# Fitting a small helical binder to a DUF3794 domain

The target is a DUF3794 domain-containing protein from a Clostridia bacterium. The binder is a minibinder of 68 residues. Every structure and outcome here is computed, not measured: the effects are what a structure prediction model leads us to expect, and real binding may differ.

Target sequence: MTEVMHHPKKPVKIVSPIEVGIGESQVLVVTEIPLRPSAQRIVDIIREVEVTSCKAISNKVIINGELRKIILYLPDCGAVGGAGNNNNNHRRPNHNKDGCDANLGCRVRSSDVKAACVNAPFAMFIEVDGAREGDICIIEEAKVEGAKEEERDIQNDGSFGALLEKTVVQVVAKVARQAQTPVRPEWP

Starting binder sequence: SRETYLAQAEQLMEAVRQRIRAGSRNQAQLRAKLEEVRRYAEAFRNGEISAEELKEALRRMRHELLDI

Predicted structure:
Amino acid sequence: MTEVMHHPKKPVKIVSPIEVGIGESQVLVVTEIPLRPSAQRIVDIIREVEVTSCKAISNKVIINGELRKIILYLPDCGAVGGAGNNNNNHRRPNHNKDGCDANLGCRVRSSDVKAACVNAPFAMFIEVDGAREGDICIIEEAKVEGAKEEERDIQNDGSFGALLEKTVVQVVAKVARQAQTPVRPEWP
Amino acid sequence: SRETYLAQAEQLMEAVRQRIRAGSRNQAQLRAKLEEVRRYAEAFRNGEISAEELKEALRRMRHELLDI
Repeated sequence: MTEVMHHPKKPVKIVSPIEVGIGESQVLVVTEIPLRPSAQRIVDIIREVEVTSCKAISNKVIINGELRKIILYLPDCGAVGGAGNNNNNHRRPNHNKDGCDANLGCRVRSSDVKAACVNAPFAMFIEVDGAREGDICIIEEAKVEGAKEEERDIQNDGSFGALLEKTVVQVVAKVARQAQTPVRPEWP
Repeated sequence: SRETYLAQAEQLMEAVRQRIRAGSRNQAQLRAKLEEVRRYAEAFRNGEISAEELKEALRRMRHELLDI
């Protein structure tokens, strides 16, 4: 049986990705978003980051992406809700005059909520030492790091006709390269 | 590279300039921030601060601009 013992196999070469480096950067994306009809209150802002291209070049990557901003808001409070005077659809909740009051939190009704949607393009360079044209670019993370908004175009009734939305986006990119790598077969 | 970090500083300055042109509130704070970004970029260009120091300053200033 000793005569059948295998010699250690020679290393073989496989083509596999090797990591060249990793980098991160940020960009501030500021968008003025018209709200028509004008808003009394913001309900929510949904932000979605999408990287649309990642290209490695000498010592950096070029990122292009889009930040989708969805503003959910209550329009102006034009309707006065009175008990018992709404005859359409017998089971409709009555409107009340406080439906758009910012202090009413739990009185927001989804049937009154409006949406404004904008796609804000962004671009950035990320330093990745050792990157070269033709290397593989991999997005490890693309996220919102922080955001704030400012009401603009204030109307006489206190509603706002635009929202200045400010968002910091962070992108983490890894660069990899296909290389022949010597490996030892694991089986004896 | 130096070009990458200077491009990031220029991008931030342009974002601030756009807010100034749009007539945003806090004009004095925006102009002060624009000058601050310019000073950091110049310090980096002159070798007075490292690339890492500029990167961290830009990170900080992006977040400060959320509150301006």

The binder sits on a group of target strands with a mixed surface. Target Val27, Leu28, Val30, Phe125, Leu164 and Val168 offer nonpolar contact. Around them are acidic residues (Glu24, Glu127, Glu145, Glu150) and basic ones (Lys60, Lys148, Lys166, Arg152).

The binder meets this surface with helix 1, the loop after it, and helix 3. In helix 1, Thr4 and Ala7 lie near target Phe125, Gln8 hydrogen-bonds to target Ser25, and Leu12 rests on target Leu28. In helix 3, Lys55 and Arg59 pair with target Glu24, while Leu66 covers a patch running from target Gly146 to Val168.

Each step below tries one or more mutations on the parent sequence, meaning the best design so far. A mutation is carried forward only if its design becomes the new parent.

## Step 1: T4V + A7V

Both mutations are in helix 1 of the binder. Thr4 packs against target Phe125 and Glu127 and hydrogen-bonds to Glu127. Ala7 makes a small contact with target Phe125. Valine is nonpolar and bulkier than alanine.

Predicted affinity increases, and the pair becomes part of the parent sequence. Val4 now touches target Lys60 as well as Phe125 and Glu127, and Val7 keeps its contact with Phe125. The Thr4 hydrogen bond is gone, as is a salt bridge from binder Glu3 to target Lys60, but binder Tyr5 gains a hydrogen bond to Glu127. Added nonpolar surface near Phe125 probably helps, though the two mutations cannot be credited separately.

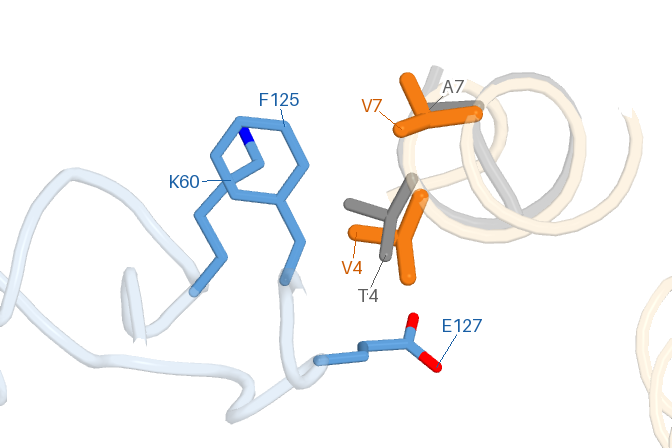
T4V + A7V near target Lys60, Phe125 and Glu127, with the old side chains gray, the new ones orange and the target residues blue. Here and below, any dashes link polar atoms that lie close in one sampled model; a bond that most other predictions lack is treated as absent in the text.

## Step 2: K55I

Binder Lys55, in helix 3, forms a salt bridge with target Glu24. Isoleucine replaces its positive charge with a branched, nonpolar side chain.

The mutant comes out far behind in the prediction, so Lys55 stays. Ile55 has no lasting contact with the target, and the hydrogen bond from binder Tyr5 to target Glu127 also disappears. Binder Arg62 does gain contact with target Val168. The likeliest reason for the drop is charge: isoleucine cannot pair with Glu24.

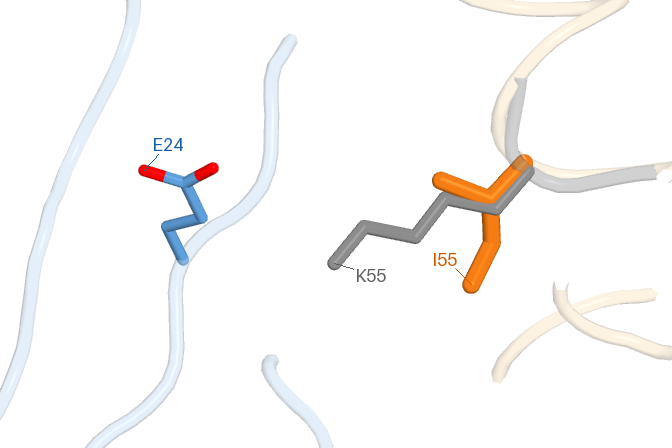
K55I beside target Glu24.

## Step 3: Q8F

Gln8 is in the middle of the helix 1 contact surface, where its side chain hydrogen-bonds to target Ser25. Phenylalanine is larger, aromatic and unable to make that bond.

Predicted affinity decreases sharply, and the parent sequence keeps Gln8. The model no longer places the binder reliably, so there are no new contacts to interpret. Loss of the polar group, added bulk or both could be responsible.

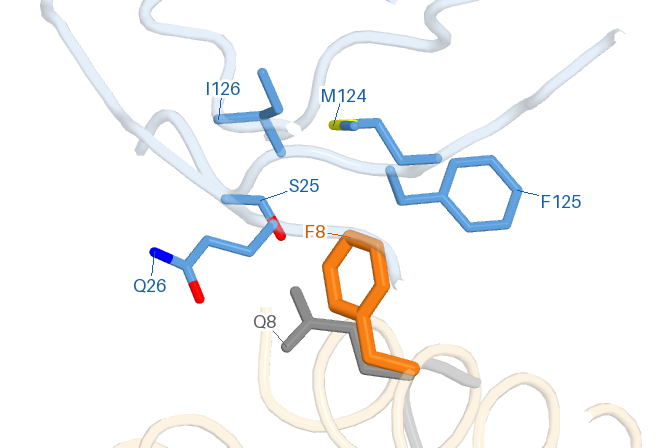
Q8F laid onto the earlier design's pose, with target Ser25, Gln26, Met124, Phe125 and Ile126.

## Step 4: S1M + R59A

These mutations are far apart in the binder sequence. Ser1, at the start of the chain, hydrogen-bonds to target Glu127. Arg59, in helix 3, forms a salt bridge with target Glu24 and packs against target Gln26. Methionine and alanine are both uncharged and nonpolar.

The double mutant falls far behind in the prediction and is set aside. Met1 has only glancing contact with target Glu127 and Asp129, and Ala59 has little more with Gln26. Arg62 of the binder picks up target Val168. Losing the arginine's charge next to Glu24 may well matter, but this pair alone cannot show how much each mutation costs.

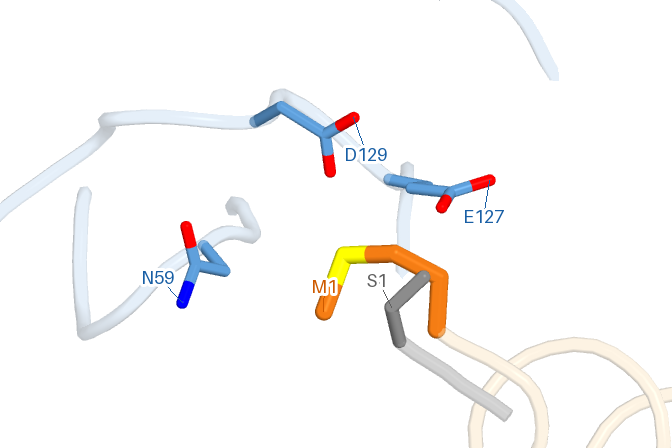
S1M, one of the two mutations, near target Asn59, Glu127 and Asp129.

## Step 5: R59G

Here Arg59 changes alone, with Ser1 left in place. The same salt bridge to target Glu24 and the same packing on target Gln26 are at stake. Glycine has no side chain beyond a hydrogen.

Predicted affinity decreases, though less severely than in the previous step, and Arg59 remains. Gly59 only grazes Gln26, and binder Arg62 again gains contact with target Val168. Loss of the charged pairing with Glu24 is a reasonable explanation. Glycine can also loosen a helix, so the missing contacts may not be the whole cost.

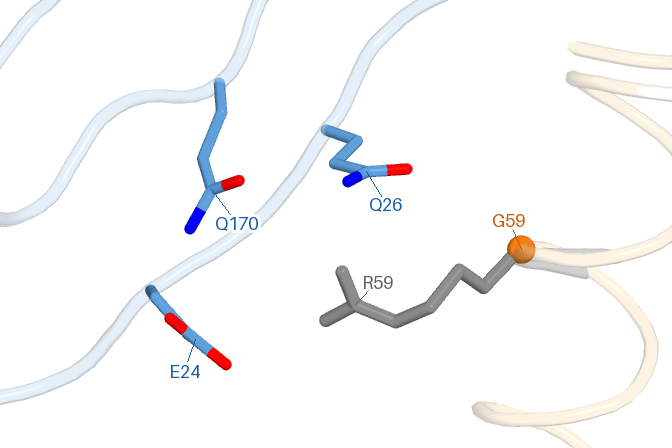
R59G near target Glu24, Gln26 and Gln170.

## Step 6: A22D

Ala22 is near the end of helix 1. Its backbone, not its side chain, hydrogen-bonds to target Arg152. Aspartate adds a negative charge.

The prediction shows no real change, so the parent sequence keeps Ala22. Asp22 has no stable contact with the target, and the backbone hydrogen bond to Arg152 is lost. The contacts do not explain why that loss leaves the outcome level.

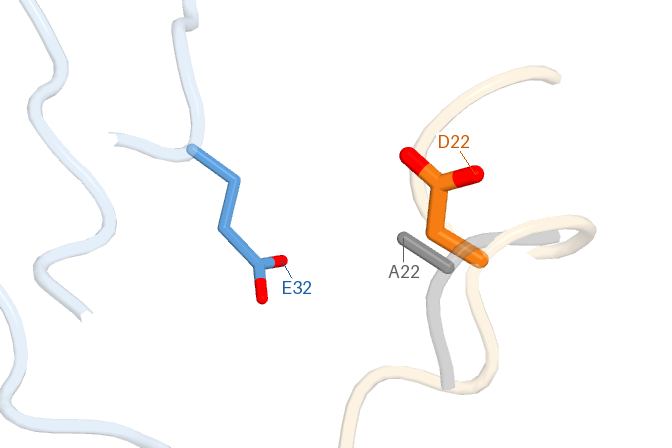
A22D near target Glu32.

## Step 7: L66F

Leu66 lies near the end of helix 3. It packs against target Gly146, Ala147, Lys148, Lys166 and Val168, and its backbone hydrogen-bonds to Lys166. Phenylalanine is also nonpolar, but larger and aromatic.

In the prediction, this mutant comes out far behind, and Leu66 is retained. The binder has no dependable position in the model, so the fate of each contact is unclear. Because both side chains are nonpolar, the larger size or ring shape of phenylalanine is the likelier problem.

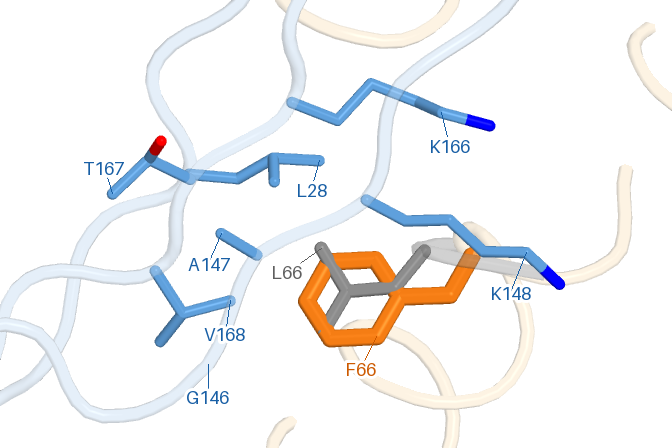
L66F laid over target Leu28, Gly146, Ala147, Lys148, Lys166, Thr167 and Val168.

## Step 8: R19F

Arg19, in helix 1, packs on target Val30 and forms a salt bridge with target Glu150. It also lies close to target Lys166, which carries the same positive charge. Phenylalanine removes both the attraction and the repulsion.

Predicted affinity holds about level, and Arg19 stays. Phe19 packs on target Val30, Leu164 and Lys166. Nearby, binder Gln18 gains contact with Val30, Ala22 with Leu164, and the Arg25 backbone with Glu150. Against this, the Leu66 backbone hydrogen bond to Lys166 and the Asp67 salt bridge to Lys148 are lost. These gains and losses may roughly cancel.

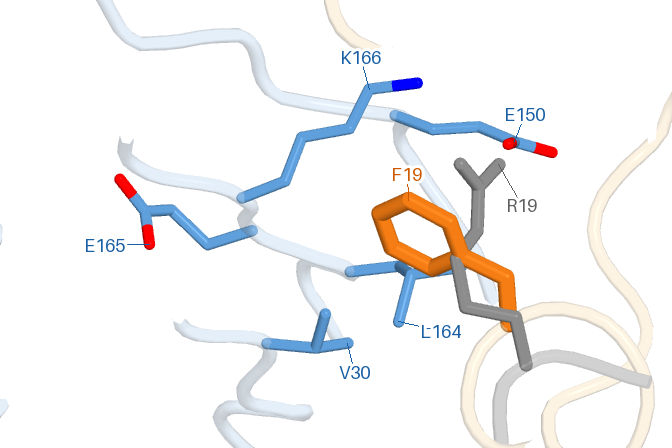
R19F among target Val30, Glu150, Leu164, Glu165 and Lys166.

## Step 9: Q8T + L65Q

Gln8 returns, this time paired with a helix 3 position. Gln8 hydrogen-bonds to target Ser25, and Leu65 packs against target Leu28. Threonine is polar but shorter than glutamine, while glutamine at position 65 puts a polar group where a nonpolar one was.

Predicted affinity decreases sharply, and neither mutation is kept. Once more, the model gives no trustworthy placement for the binder. A shorter reach at position 8 and a polar group facing Leu28 are both plausible faults, but the pair does not separate them.

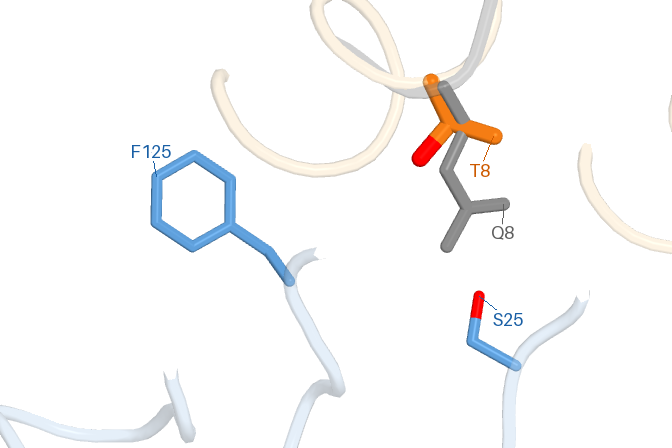
Q8T, one of the two mutations, laid onto the earlier design's pose with target Ser25 and Phe125.

## Step 10: Y5W

Tyr5, in helix 1, both packs against target Glu127 and hydrogen-bonds to it. Tryptophan is aromatic too, but bulkier.

The mutant comes out behind in the prediction, and Tyr5 stays. Trp5 keeps a hydrogen bond to Glu127 but loses the packing, while binder Arg62 gains contact with target Val168. The larger ring system may simply fit less well here.

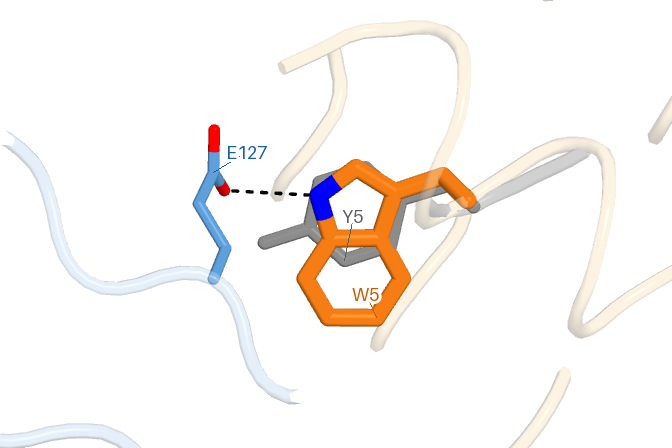
Y5W beside target Glu127.

## Step 11: V7D

Val7, which entered with the first step, packs on target Phe125. Aspartate replaces this nonpolar side chain with a negatively charged one.

The prediction barely separates the two designs, so the parent sequence keeps Val7. Asp7 still touches Phe125, and the salt bridge between binder Glu3 and target Lys60 returns. That regained charge pair may offset a less suitable side chain at position 7.

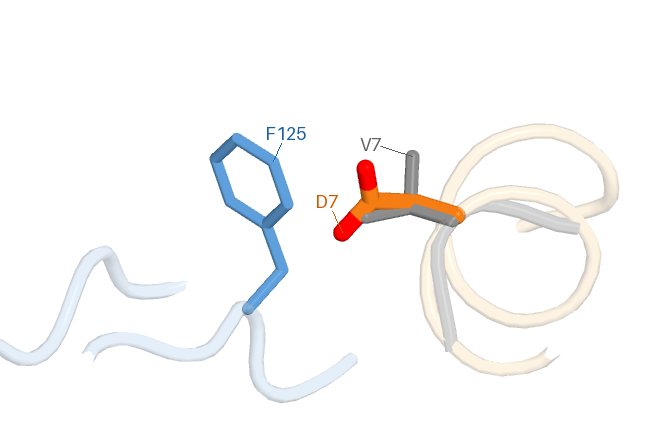
V7D against target Phe125.

## Step 12: L65A

Leu65 is the helix 3 residue that packs against target Leu28. Alanine is still nonpolar, but much smaller.

Predicted affinity increases, and L65A joins the parent sequence. Ala65 itself has only slight contact with Leu28. Helix 1 makes up for it: Ala15 now packs on target Leu28, Gln18 hydrogen-bonds to the backbone of target Val30, and Arg19 packs on target Lys166. The smaller side chain may leave room for these contacts.

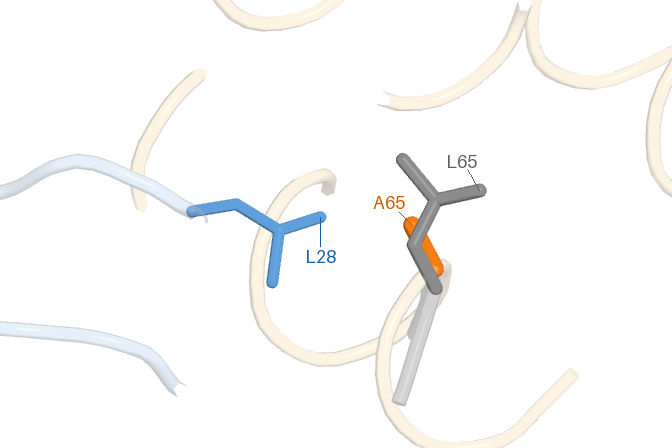
L65A at target Leu28.

## Step 13: R19M

Arg19 is tested again, now in a parent sequence carrying Ala65. It packs on target Val30 and Lys166, still with its positive charge close to that of Lys166. Methionine is long and flexible, but uncharged.

The mutant comes out ahead in the prediction, and Met19 is carried forward. It packs on target Leu28, Val30 and Lys166, while binder Ala22 gains contact with target Leu164. The hydrogen bond from Gln18 to the Val30 backbone is lost. Removing the like charge near Lys166 while keeping a long nonpolar side chain probably helps.

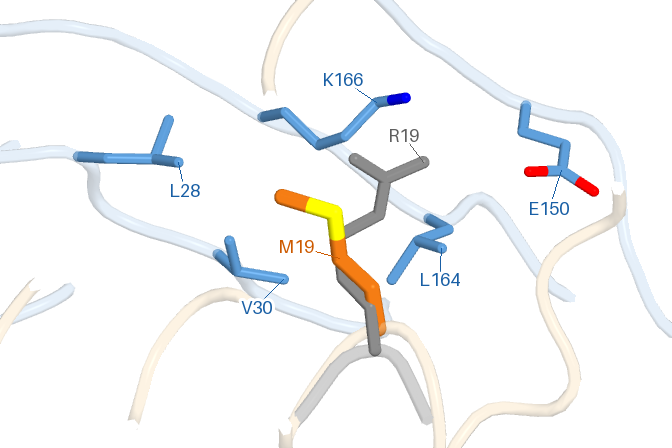
R19M among target Leu28, Val30, Glu150, Leu164 and Lys166.

## Step 14: L66I

Leu66 still covers target Gly146, Ala147, Lys148, Lys166 and Val168, with its backbone bonded to Lys166. Isoleucine has the same number of atoms but branches differently.

Predicted affinity is essentially unchanged, and Leu66 stays. Ile66 keeps all these contacts and adds target Leu28, while the backbone hydrogen bond from binder Ser1 to target Glu127 is lost. Similar size and polarity likely explain the even result.

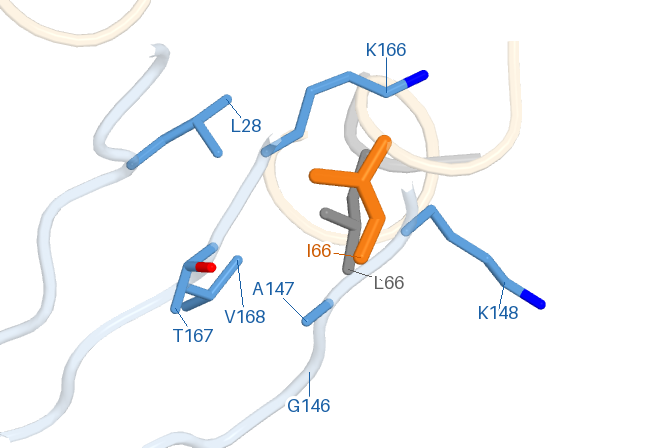
L66I over target Leu28, Gly146, Ala147, Lys148, Lys166, Thr167 and Val168.

## Step 15: L66D

The same residue, with the same contacts, now changes to aspartate, which is smaller and negatively charged.

This mutant lands far behind in the prediction, and the parent sequence keeps Leu66. The binder moves to a different pose, where Asp66 packs on and hydrogen-bonds to target Ser110, and its backbone hydrogen-bonds to target Arg107. A charged side chain is probably a poor match for the nonpolar contacts at the original site, even with lysines nearby.

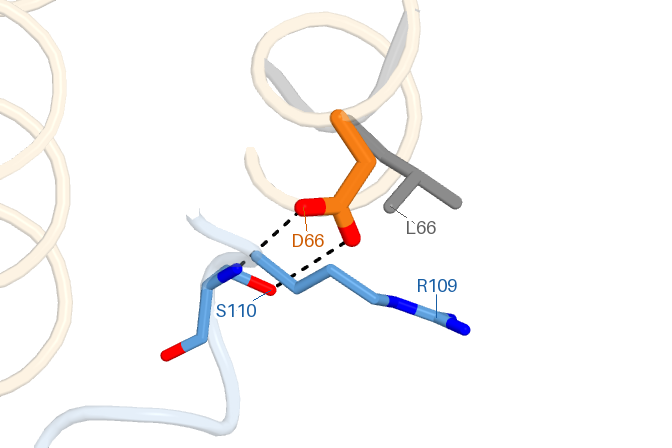
L66D in its new pose near target Arg109 and Ser110, with the old binder laid on top.

## The final design

The best design overall carries T4V + A7V + L65A + R19M, and its predicted affinity is far higher than that of the starting binder.

Final binder sequence: SREVYLVQAEQLMEAVRQMIRAGSRNQAQLRAKLEEVRRYAEAFRNGEISAEELKEALRRMRHEALDI

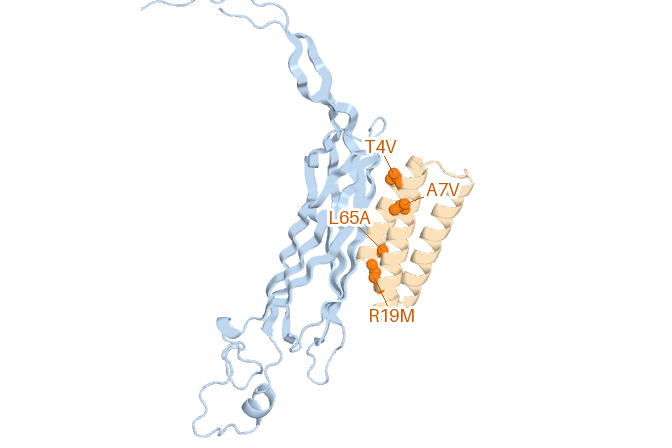
The whole final complex, with the target pale blue, the binder pale orange and the side chains that differ from the start shown as orange spheres.

## What this target wants from a binder

The predictions favor positive charge opposite target Glu24. Lys55 and Arg59 both supply it, and replacing either one alone with an uncharged residue costs predicted affinity.

At position 66, they favor a mid-sized nonpolar side chain against the patch from target Gly146 to Val168. Leucine and isoleucine are about equal, whereas phenylalanine and aspartate are both poor.

Along helix 1, size and polarity need to suit each neighbor. Tyr5 is preferred to tryptophan beside target Glu127. Gln8 looks important near target Ser25: phenylalanine fails there, and threonine fails too, though only alongside L65Q. Valines at positions 4 and 7 help as a pair, but position 7 also tolerates aspartate, so its nonpolar character is not a firm requirement.

Where the helices meet target Leu28, Val30 and Lys166, the predictions favor a small residue at position 65 and methionine at position 19. Phenylalanine at 19 only matched arginine, but in an earlier parent sequence, so the two replacements are not directly comparable.

The things to avoid are losing the positive charges near Glu24, putting bulky aromatics at positions 8 or 66, and placing a negative charge at position 66.